Engineer: The target is 5-aminolevulic acid synthase from Falsigemmobacter, possibly just one domain: MKPFVAALALGLMTLSPLQAQEVRGKTYRLGAQAVTVYDHAFLNAEEKATLDLVATNEQALALFVTKPGRYSAMAVSPDDGFIRGGQPVPSAIALSDLESRDAARAAVLKDCNAARKGKKDCLLVLEVAPSS

The starting binder is a nanobody: QVQLQESGGGLVQAGGSLRLSCKASGISSSPALMTWYRQAPGKERELVALIFTAFGDRTVDSVKGRFTISRDNVQNTVYLEMNNLKPEDTAVYYCNALEYSSYPDYWGQGTQVTVSS

This is the structural model for those sequences.
């Protein structure tokens, strides 16, 4: 028992570090863009419908696509969401026209975590990239 | 059934201002996306500004700093504040609405804006 307790203290077969289950992204091709939506359980019906609309409607996607060959992302605090009372939540961060996928992810997560009011770390809900 | 009614167009001198309104009726909730388009004579319809409930608003570069879109969710009305108007802004302005659960968008009949030099 002691060796097993010590091994658990190492967090190794915390499979979940593997971790808490990660929501898989679903990727849509819309015009010249690839749009990935992460349908997290914490999102309410309005928030889910909004992300689906962005992924399937070029008018809605125009909010994020301003320069060809660039990357965009959105991060949301699970405690705060991104729509409340029909209004945007300030801690939800959407940035566009970044130089790479990794740059877009890092920027929105950093700004969202700096702005969040809740205790839970921000998660990606949306990514936009050029279609290959 | 959703119906859109634009108002506030008219004749204005260059450098002047107008505020367009688009009132939505027959809806049970605010639309997800409201958009202003314009169509000048002999040209294709072009996007001018949009407002998306979750993400705020955007204007195209040609009107950036001059036009502002806003929404009153209580009255289900979207506004386009147009300042420092130029003759090239002369067009019919159309409002468009897209609901969360509907794929057909809805169009108003348009309102004429004429900017004289």
């Amino acid at each position: 028992m002691k060796p097993f307790v010590a091994a658990l203290a190492l967090g190794l077969m915390t499979l979940s570090p593997l971790q808490a289950q990660e929501v898989r992204g679903k990727t849509y091709r819309l015009g010249a863009q690839a749009v990935t939506v992460y349908d997290h359980a914490f999102l309410n019906a309005e928030e889910k419908a909004t992300l689906d609309l962005v992924a399937t409607n070029e008018q809605a996607l125009a909010l994020f696509v301003t320069k060809p060959g660039r990357y965009s992302a959105m991060a949301v605090s699970p405690d705060d969401g991104f729509i409340r009372g029909g209004q945007p939540v300030p801690s939800a961060i959407a940035l566009s026209d970044l130089e790479s996928r990794d740059a877009a992810r890092a920027a929105v997560l950093k700004d969202c975590n700096a702005a969040r009011k809740g205790k839970k770390d921000c998660l990606l809900v949306l990514e936009v990239a050029p279609s290959s | 059934q959703v119906q859109l009614q634009e108002s506030g167009g008219g004749l204005v001198q260059a450098g002047g201002s107008l505020r367009l309104s688009c009132k939505a009726s027959g809806i049970s909730s605010s639309p997800a996306l409201m958009t202003w388009y314009r169509q000048a004579p002999g040209k294709e319809r072009e996007l001018v500004a949009l407002i998306f409930t979750a993400f705020g608003d955007r204007t195209v570069d040609s009107v950036k700093g001059r036009f502002t879109i806003s929404r009153d969710n209580v009255q289900n009305t979207v506004y386009l504040e147009m300042n420092n108007l130029k003759p090239e802004d002369t067009a019919v302005y159309y409002c468009n609405a897209l609901e969360y659960s509907s794929y057909p968008d809805y169009w108003g009949q348009g309102t004429q804006v004429t900017v004289s030099s």

Where do they meet?

Analyst: Numbering each chain sequentially, binder F52 and F55 in CDR2 cover a largely hydrophobic patch including target V54, L63 and F64. Binder Y37 and N96 hydrogen-bond to target Q59. Every structure and outcome here is a computed prediction, not a laboratory measurement.

Engineer: Binder A32 and T35 graze target L53 and Q59, respectively. Does A32Q with T35I weaken or strengthen the predicted association?

Analyst: It weakens it. No reliable pose emerges, so contacts cannot explain why.

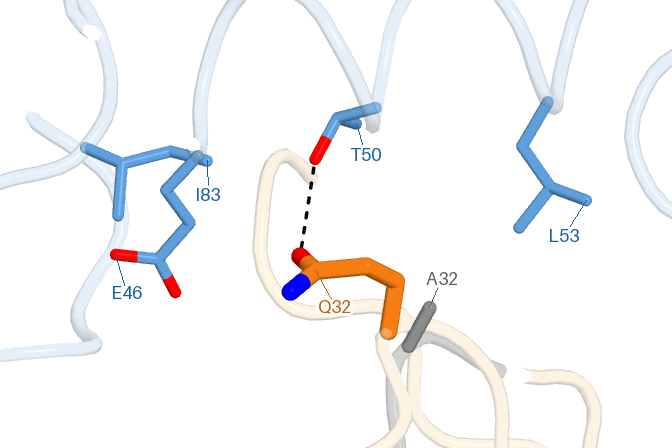
A32Q near target E46, T50, L53 and I83, with the old side chain gray, the new orange and target residues blue. In every panel, a dashed line is a polar contact in that particular model; some don't hold up in repeat predictions, and the text doesn't count them.

Engineer: Binder F52 touches target T50, L53, V54, A60 and L63, while binder Y100 hydrogen-bonds to target E46. True or false: F52I with Y100S costs predicted binding.

Analyst: False; it gains, and becomes the baseline. I52 keeps target A60 and L63, S100 has no stable contact, and a shifted pose brings binder T53 against target I83 and Q87. Smaller side chains may let CDR2 settle better, though neither substitution is isolated.

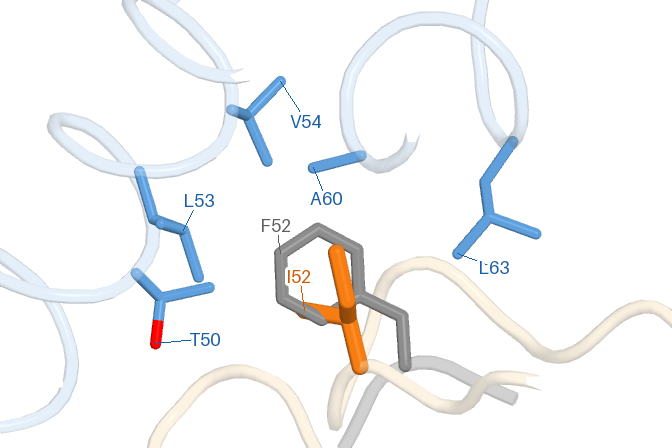
F52I with target T50, L53, V54, A60 and L63.

Engineer: Binder F55 nestles among target T50, L51, V54, F64, M74 and L126. Would F55A be a gain or a loss for modelled binding?

Analyst: A loss. The pose moves and alanine only brushes target T50 and L63, probably leaving the hydrophobic pocket unfilled.

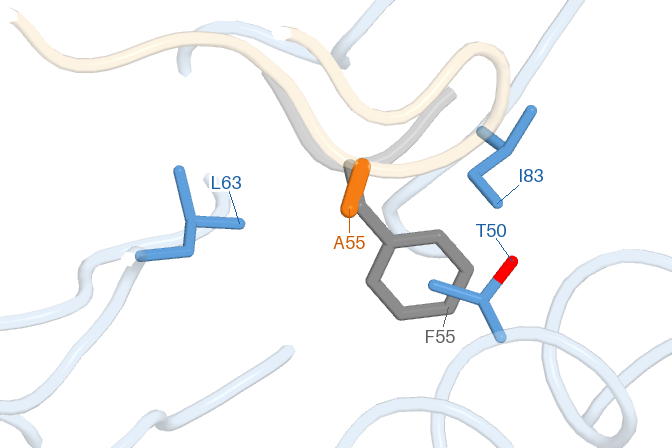
F55A with target T50, L63 and I83, the old binder overlaid on the new pose.

Engineer: Binder S30 in CDR1 just reaches target E46. Is S30P predicted to be the better binder?

Analyst: Yes, predicted better, and it joins the baseline. Proline rests against target E46 and may also stiffen the loop helpfully.

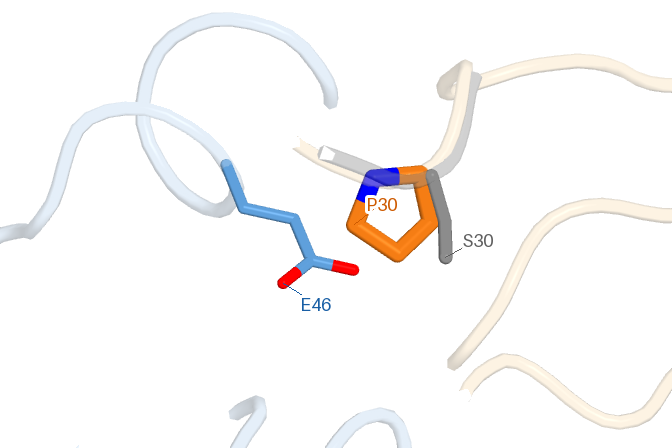
S30P beside target E46.

Engineer: Binder I52 contacts target A60 and L63, and binder R58 hydrogen-bonds to target Q59. Rate I52W with R58Y as positive, negative or null for predicted affinity.

Analyst: Strongly negative, most likely. Tryptophan adds target V54 and F64, but the pose shifts and Y58 has no lasting partner. Excess bulk or the lost hydrogen bond could be responsible.

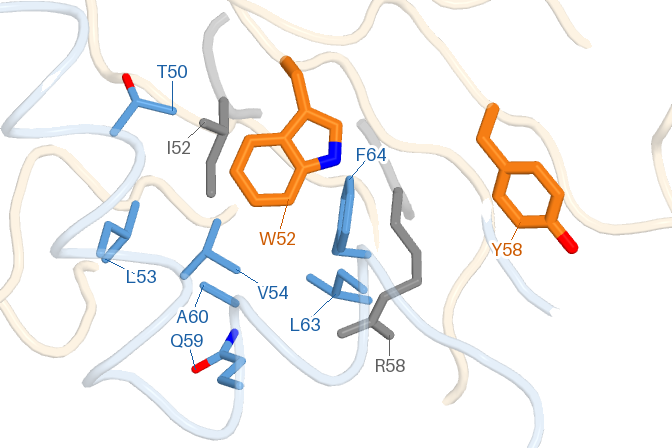
I52W and R58Y with target V54, Q59, A60, L63 and F64.

Engineer: Binder F55 occupies the pocket, and binder S101 in CDR3 hydrogen-bonds to target D52. Does F55Y with S101N weaken or strengthen the modelled association?

Analyst: It weakens it. In an altered pose, Y55 still meets target F64 and M74, while N101 bonds to target D52 and T56. Burying tyrosine's hydroxyl may be costly, but the two effects cannot be separated.

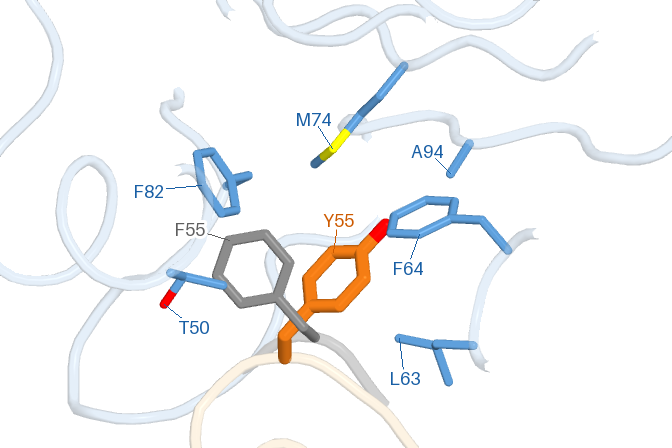
F55Y with target L63, F64, M74 and F82, the old binder overlaid on the new pose.

Engineer: Binder L50 lies against target Q59 and L63, and binder S100 now touches target A49. True or false: L50Q with S100L costs predicted binding.

Analyst: True, and much is lost. Q50 adds a hydrogen bond to target Q59 and L100 keeps target A49, but binder I52 loses target A60. The new bond may not repay the cost of stripping water from glutamine.

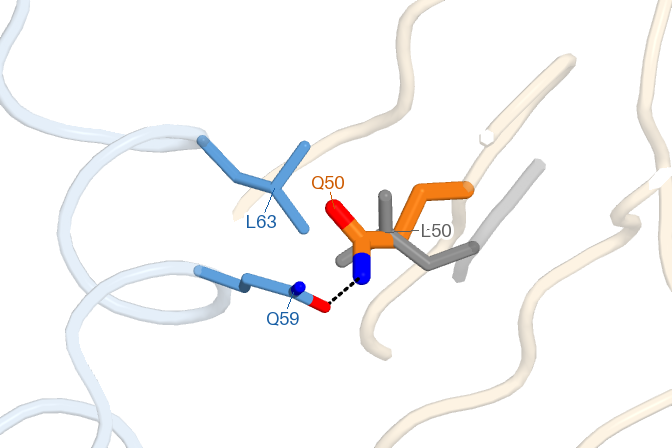
L50Q with target Q59 and L63.

Engineer: Alongside binder L50 and F55 in CDR2, A54 touches target F82. Would L50F, A54D and F55L together be a gain or a loss for expected binding?

Analyst: A large loss. F50 loses target L63, while L55 stays in the pocket. D54 meets target I83, Q87 and P88 but sits near target E46, so charge repulsion plausibly contributes.

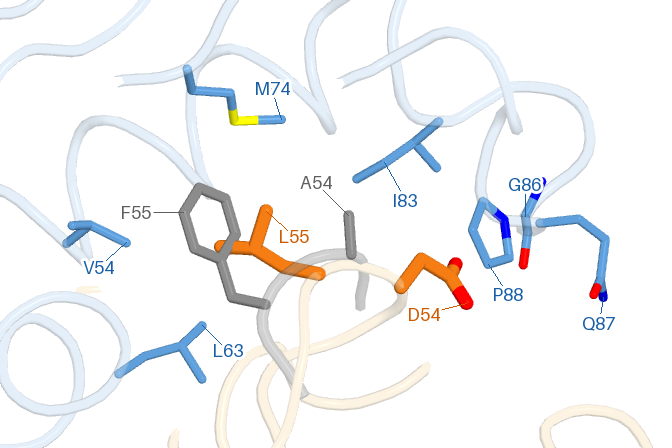
F55L and A54D with target L63, M74, I83, Q87 and P88.

Engineer: Binder P30 rests on target E46, and binder S102 has no consistent partner. Is P30Y with S102G predicted to be the better binder?

Analyst: No, predicted worse. Y30 touches target E46 and G86, while G102 remains unengaged. Removing proline and adding glycine may loosen both loops.

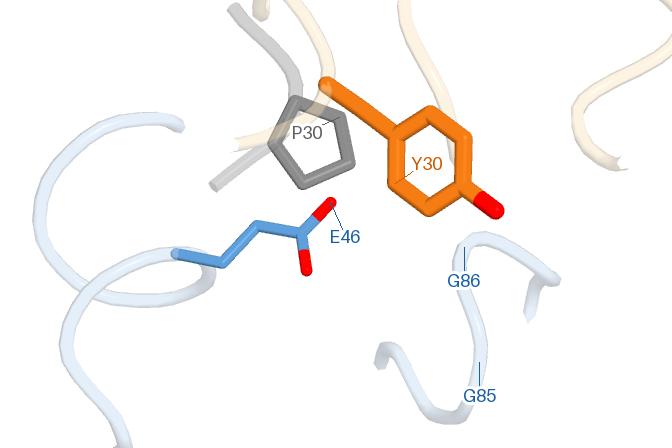
P30Y with target E46, G85 and G86.

Engineer: Binder R58 and S101 hydrogen-bond to target Q59 and D52, respectively. Rate R58S with S101K as positive, negative or null for computed affinity.

Analyst: Strongly negative, most likely. S58 merely skims target L63, and K101 leans on target T56 without forming a salt bridge to target D52. Losing the hydrogen bonds at both positions is a likely cause.

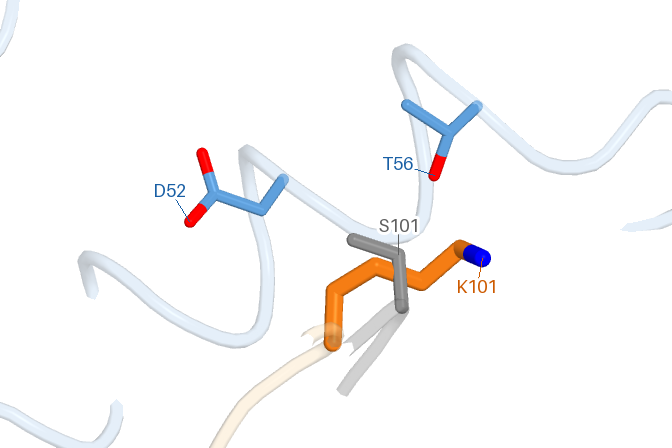
S101K with target D52 and T56.

Engineer: Binder G56 grazes target L63, and binder L98 in CDR3 covers target L53. Does G56L with L98E weaken or strengthen the predicted association?

Analyst: It weakens it greatly, leaving no dependable pose. Crowding the CDR2 turn or placing a charge beside target L53 could hurt, but both ideas are conjecture.

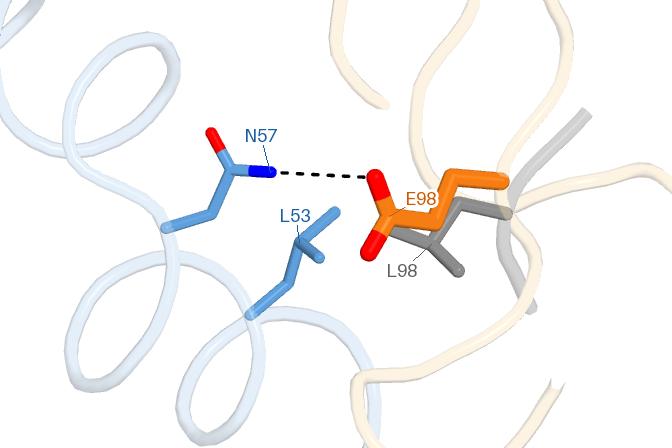
L98E with target L53 and N57.

Engineer: Binder L98, S100 and S101 meet target L53, A49 and D52, respectively. True or false: L98N, S100D and S101D together cost modelled binding.

Analyst: True, by a wide margin. N98 and D100 scarcely reach their partners, and D101 loses the bonds to target D52. Reduced hydrophobic packing and acidic side chains near an aspartate may both contribute.

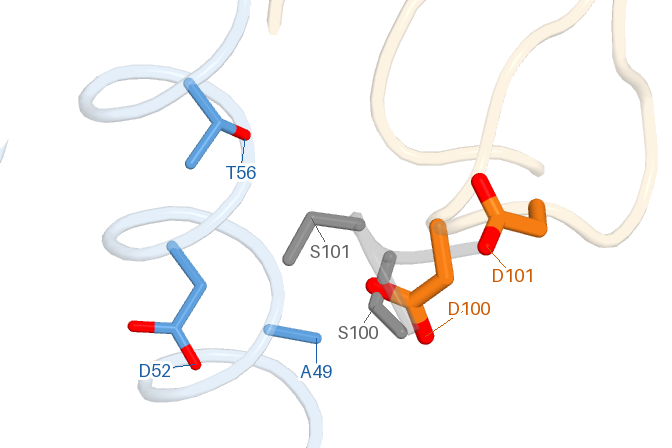
S100D and S101D with target A49, D52 and T56.

Engineer: Binder T53 sits against the target loop at I83, Q87 and P88. Would T53L be a gain or a loss for predicted binding?

Analyst: A large loss. Leucine keeps target I83 and P88 but loses Q87. That modest change hardly explains the drop; threonine's compact, polar side chain may suit this spot better.

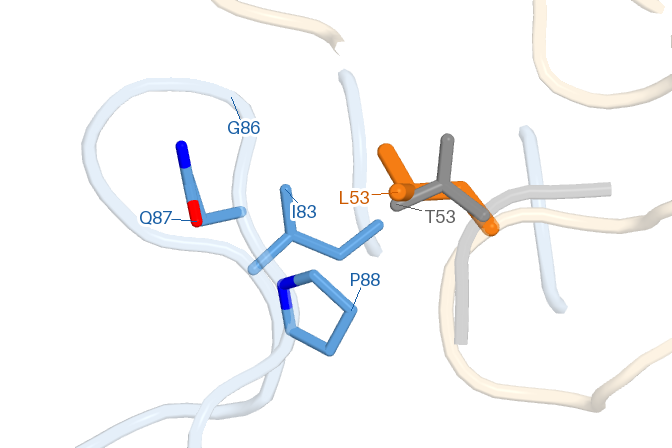
T53L with target I83, G86, Q87 and P88.

Engineer: Binder A54 touches target F82, binder F55 fills the pocket, and binder L98 meets target L53. Is the candidate with A54G, F55I and L98I predicted to be the better binder?

Analyst: Yes, predicted far better, and all three enter the baseline. G54 lightly contacts the pocket's rim, I55 fits against target T50, L63, F64, M74 and F82, and I98 keeps target L53. Binder L33 regains target Q59 and A60, and binder T35 hydrogen-bonds to that glutamine. A trimmer CDR2 tip may seat the whole face better, though no single substitution can take the credit.

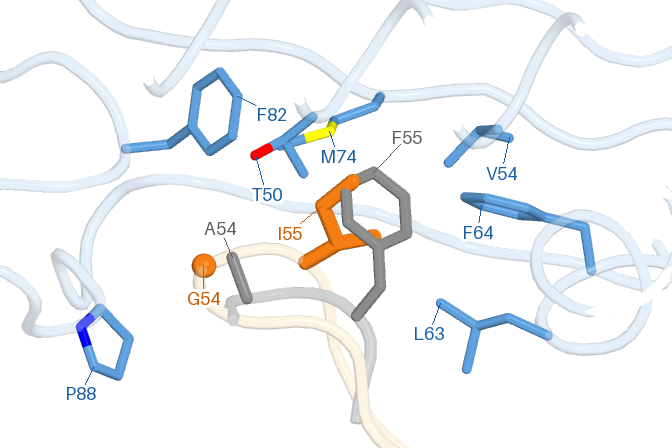
F55I and A54G with target T50, L63, F64, M74 and F82.

Engineer: Binder I52 still contacts target A60 and L63. Rate I52A as positive, negative or null for expected affinity.

Analyst: Strongly negative, most likely. Alanine only brushes target L53 and L63, the pose moves, and binder L33 and T35 lose target Q59. Isoleucine probably supplies the bulk that holds this orientation.

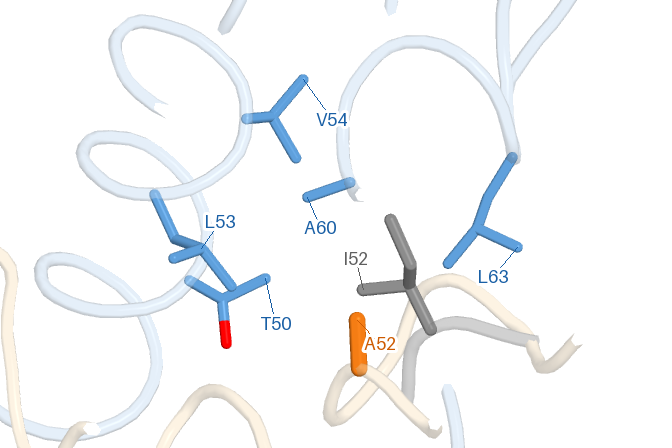
I52A with target T50, L53, V54, A60 and L63.

Engineer: Binder T35 hydrogen-bonds to target Q59. Does T35N weaken or strengthen the computed association?

Analyst: It weakens it. N35 makes no persistent contact, and binder Y37 stops packing against target Q59. Polarity alone seems insufficient without suitable geometry.

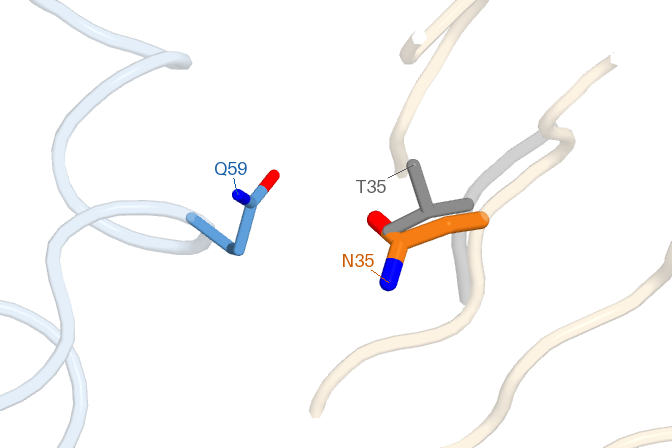
T35N beside target Q59.

Engineer: Binder D57 lightly touches target L63. True or false: D57S costs predicted binding.

Analyst: False; it is about the same, and the baseline stays. Serine touches target L63 just as lightly, suggesting this side chain contributes little.

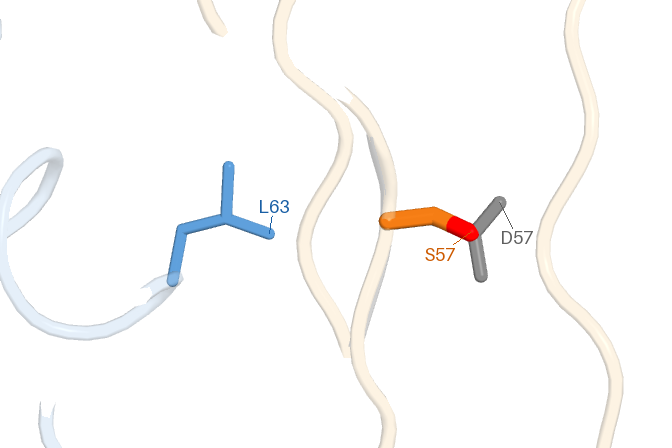
D57S beside target L63.

Engineer: Which candidate is best overall?

Analyst: The one carrying S30P, F52I, A54G, F55I, L98I and Y100S, predicted to bind far better than the start: QVQLQESGGGLVQAGGSLRLSCKASGISSPPALMTWYRQAPGKERELVALIITGIGDRTVDSVKGRFTISRDNVQNTVYLEMNNLKPEDTAVYYCNAIESSSYPDYWGQGTQVTVSS

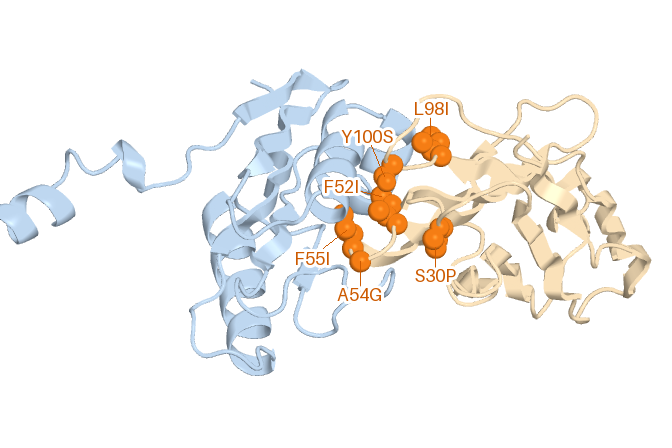
The final complex, with the target pale blue, the binder pale orange and side chains differing from the start as orange spheres.

Engineer: What does this target want from a binder?

Analyst: The predictions favor medium-sized hydrophobic side chains at the core: binder I52 on target A60 and L63, binder I55 among target F64, M74 and F82, binder L50 on target A62 and L63, and binder I98 on target L53. Around these, binder T35, Y37 and N96 hydrogen-bond to target Q59, while binder R58 and N73 bond to the target backbone at A62 and G86. They also favor proline at binder position 30 and threonine at 53, with a very small residue at 54.

Single substitutions argue against alanine at binder positions 52 or 55, leucine at 53 and asparagine at 35. Less certainly, combined substitutions argue against tryptophan at 52, polar residues at 50 or 98, replacing R58, and negative charge near target E46 or D52.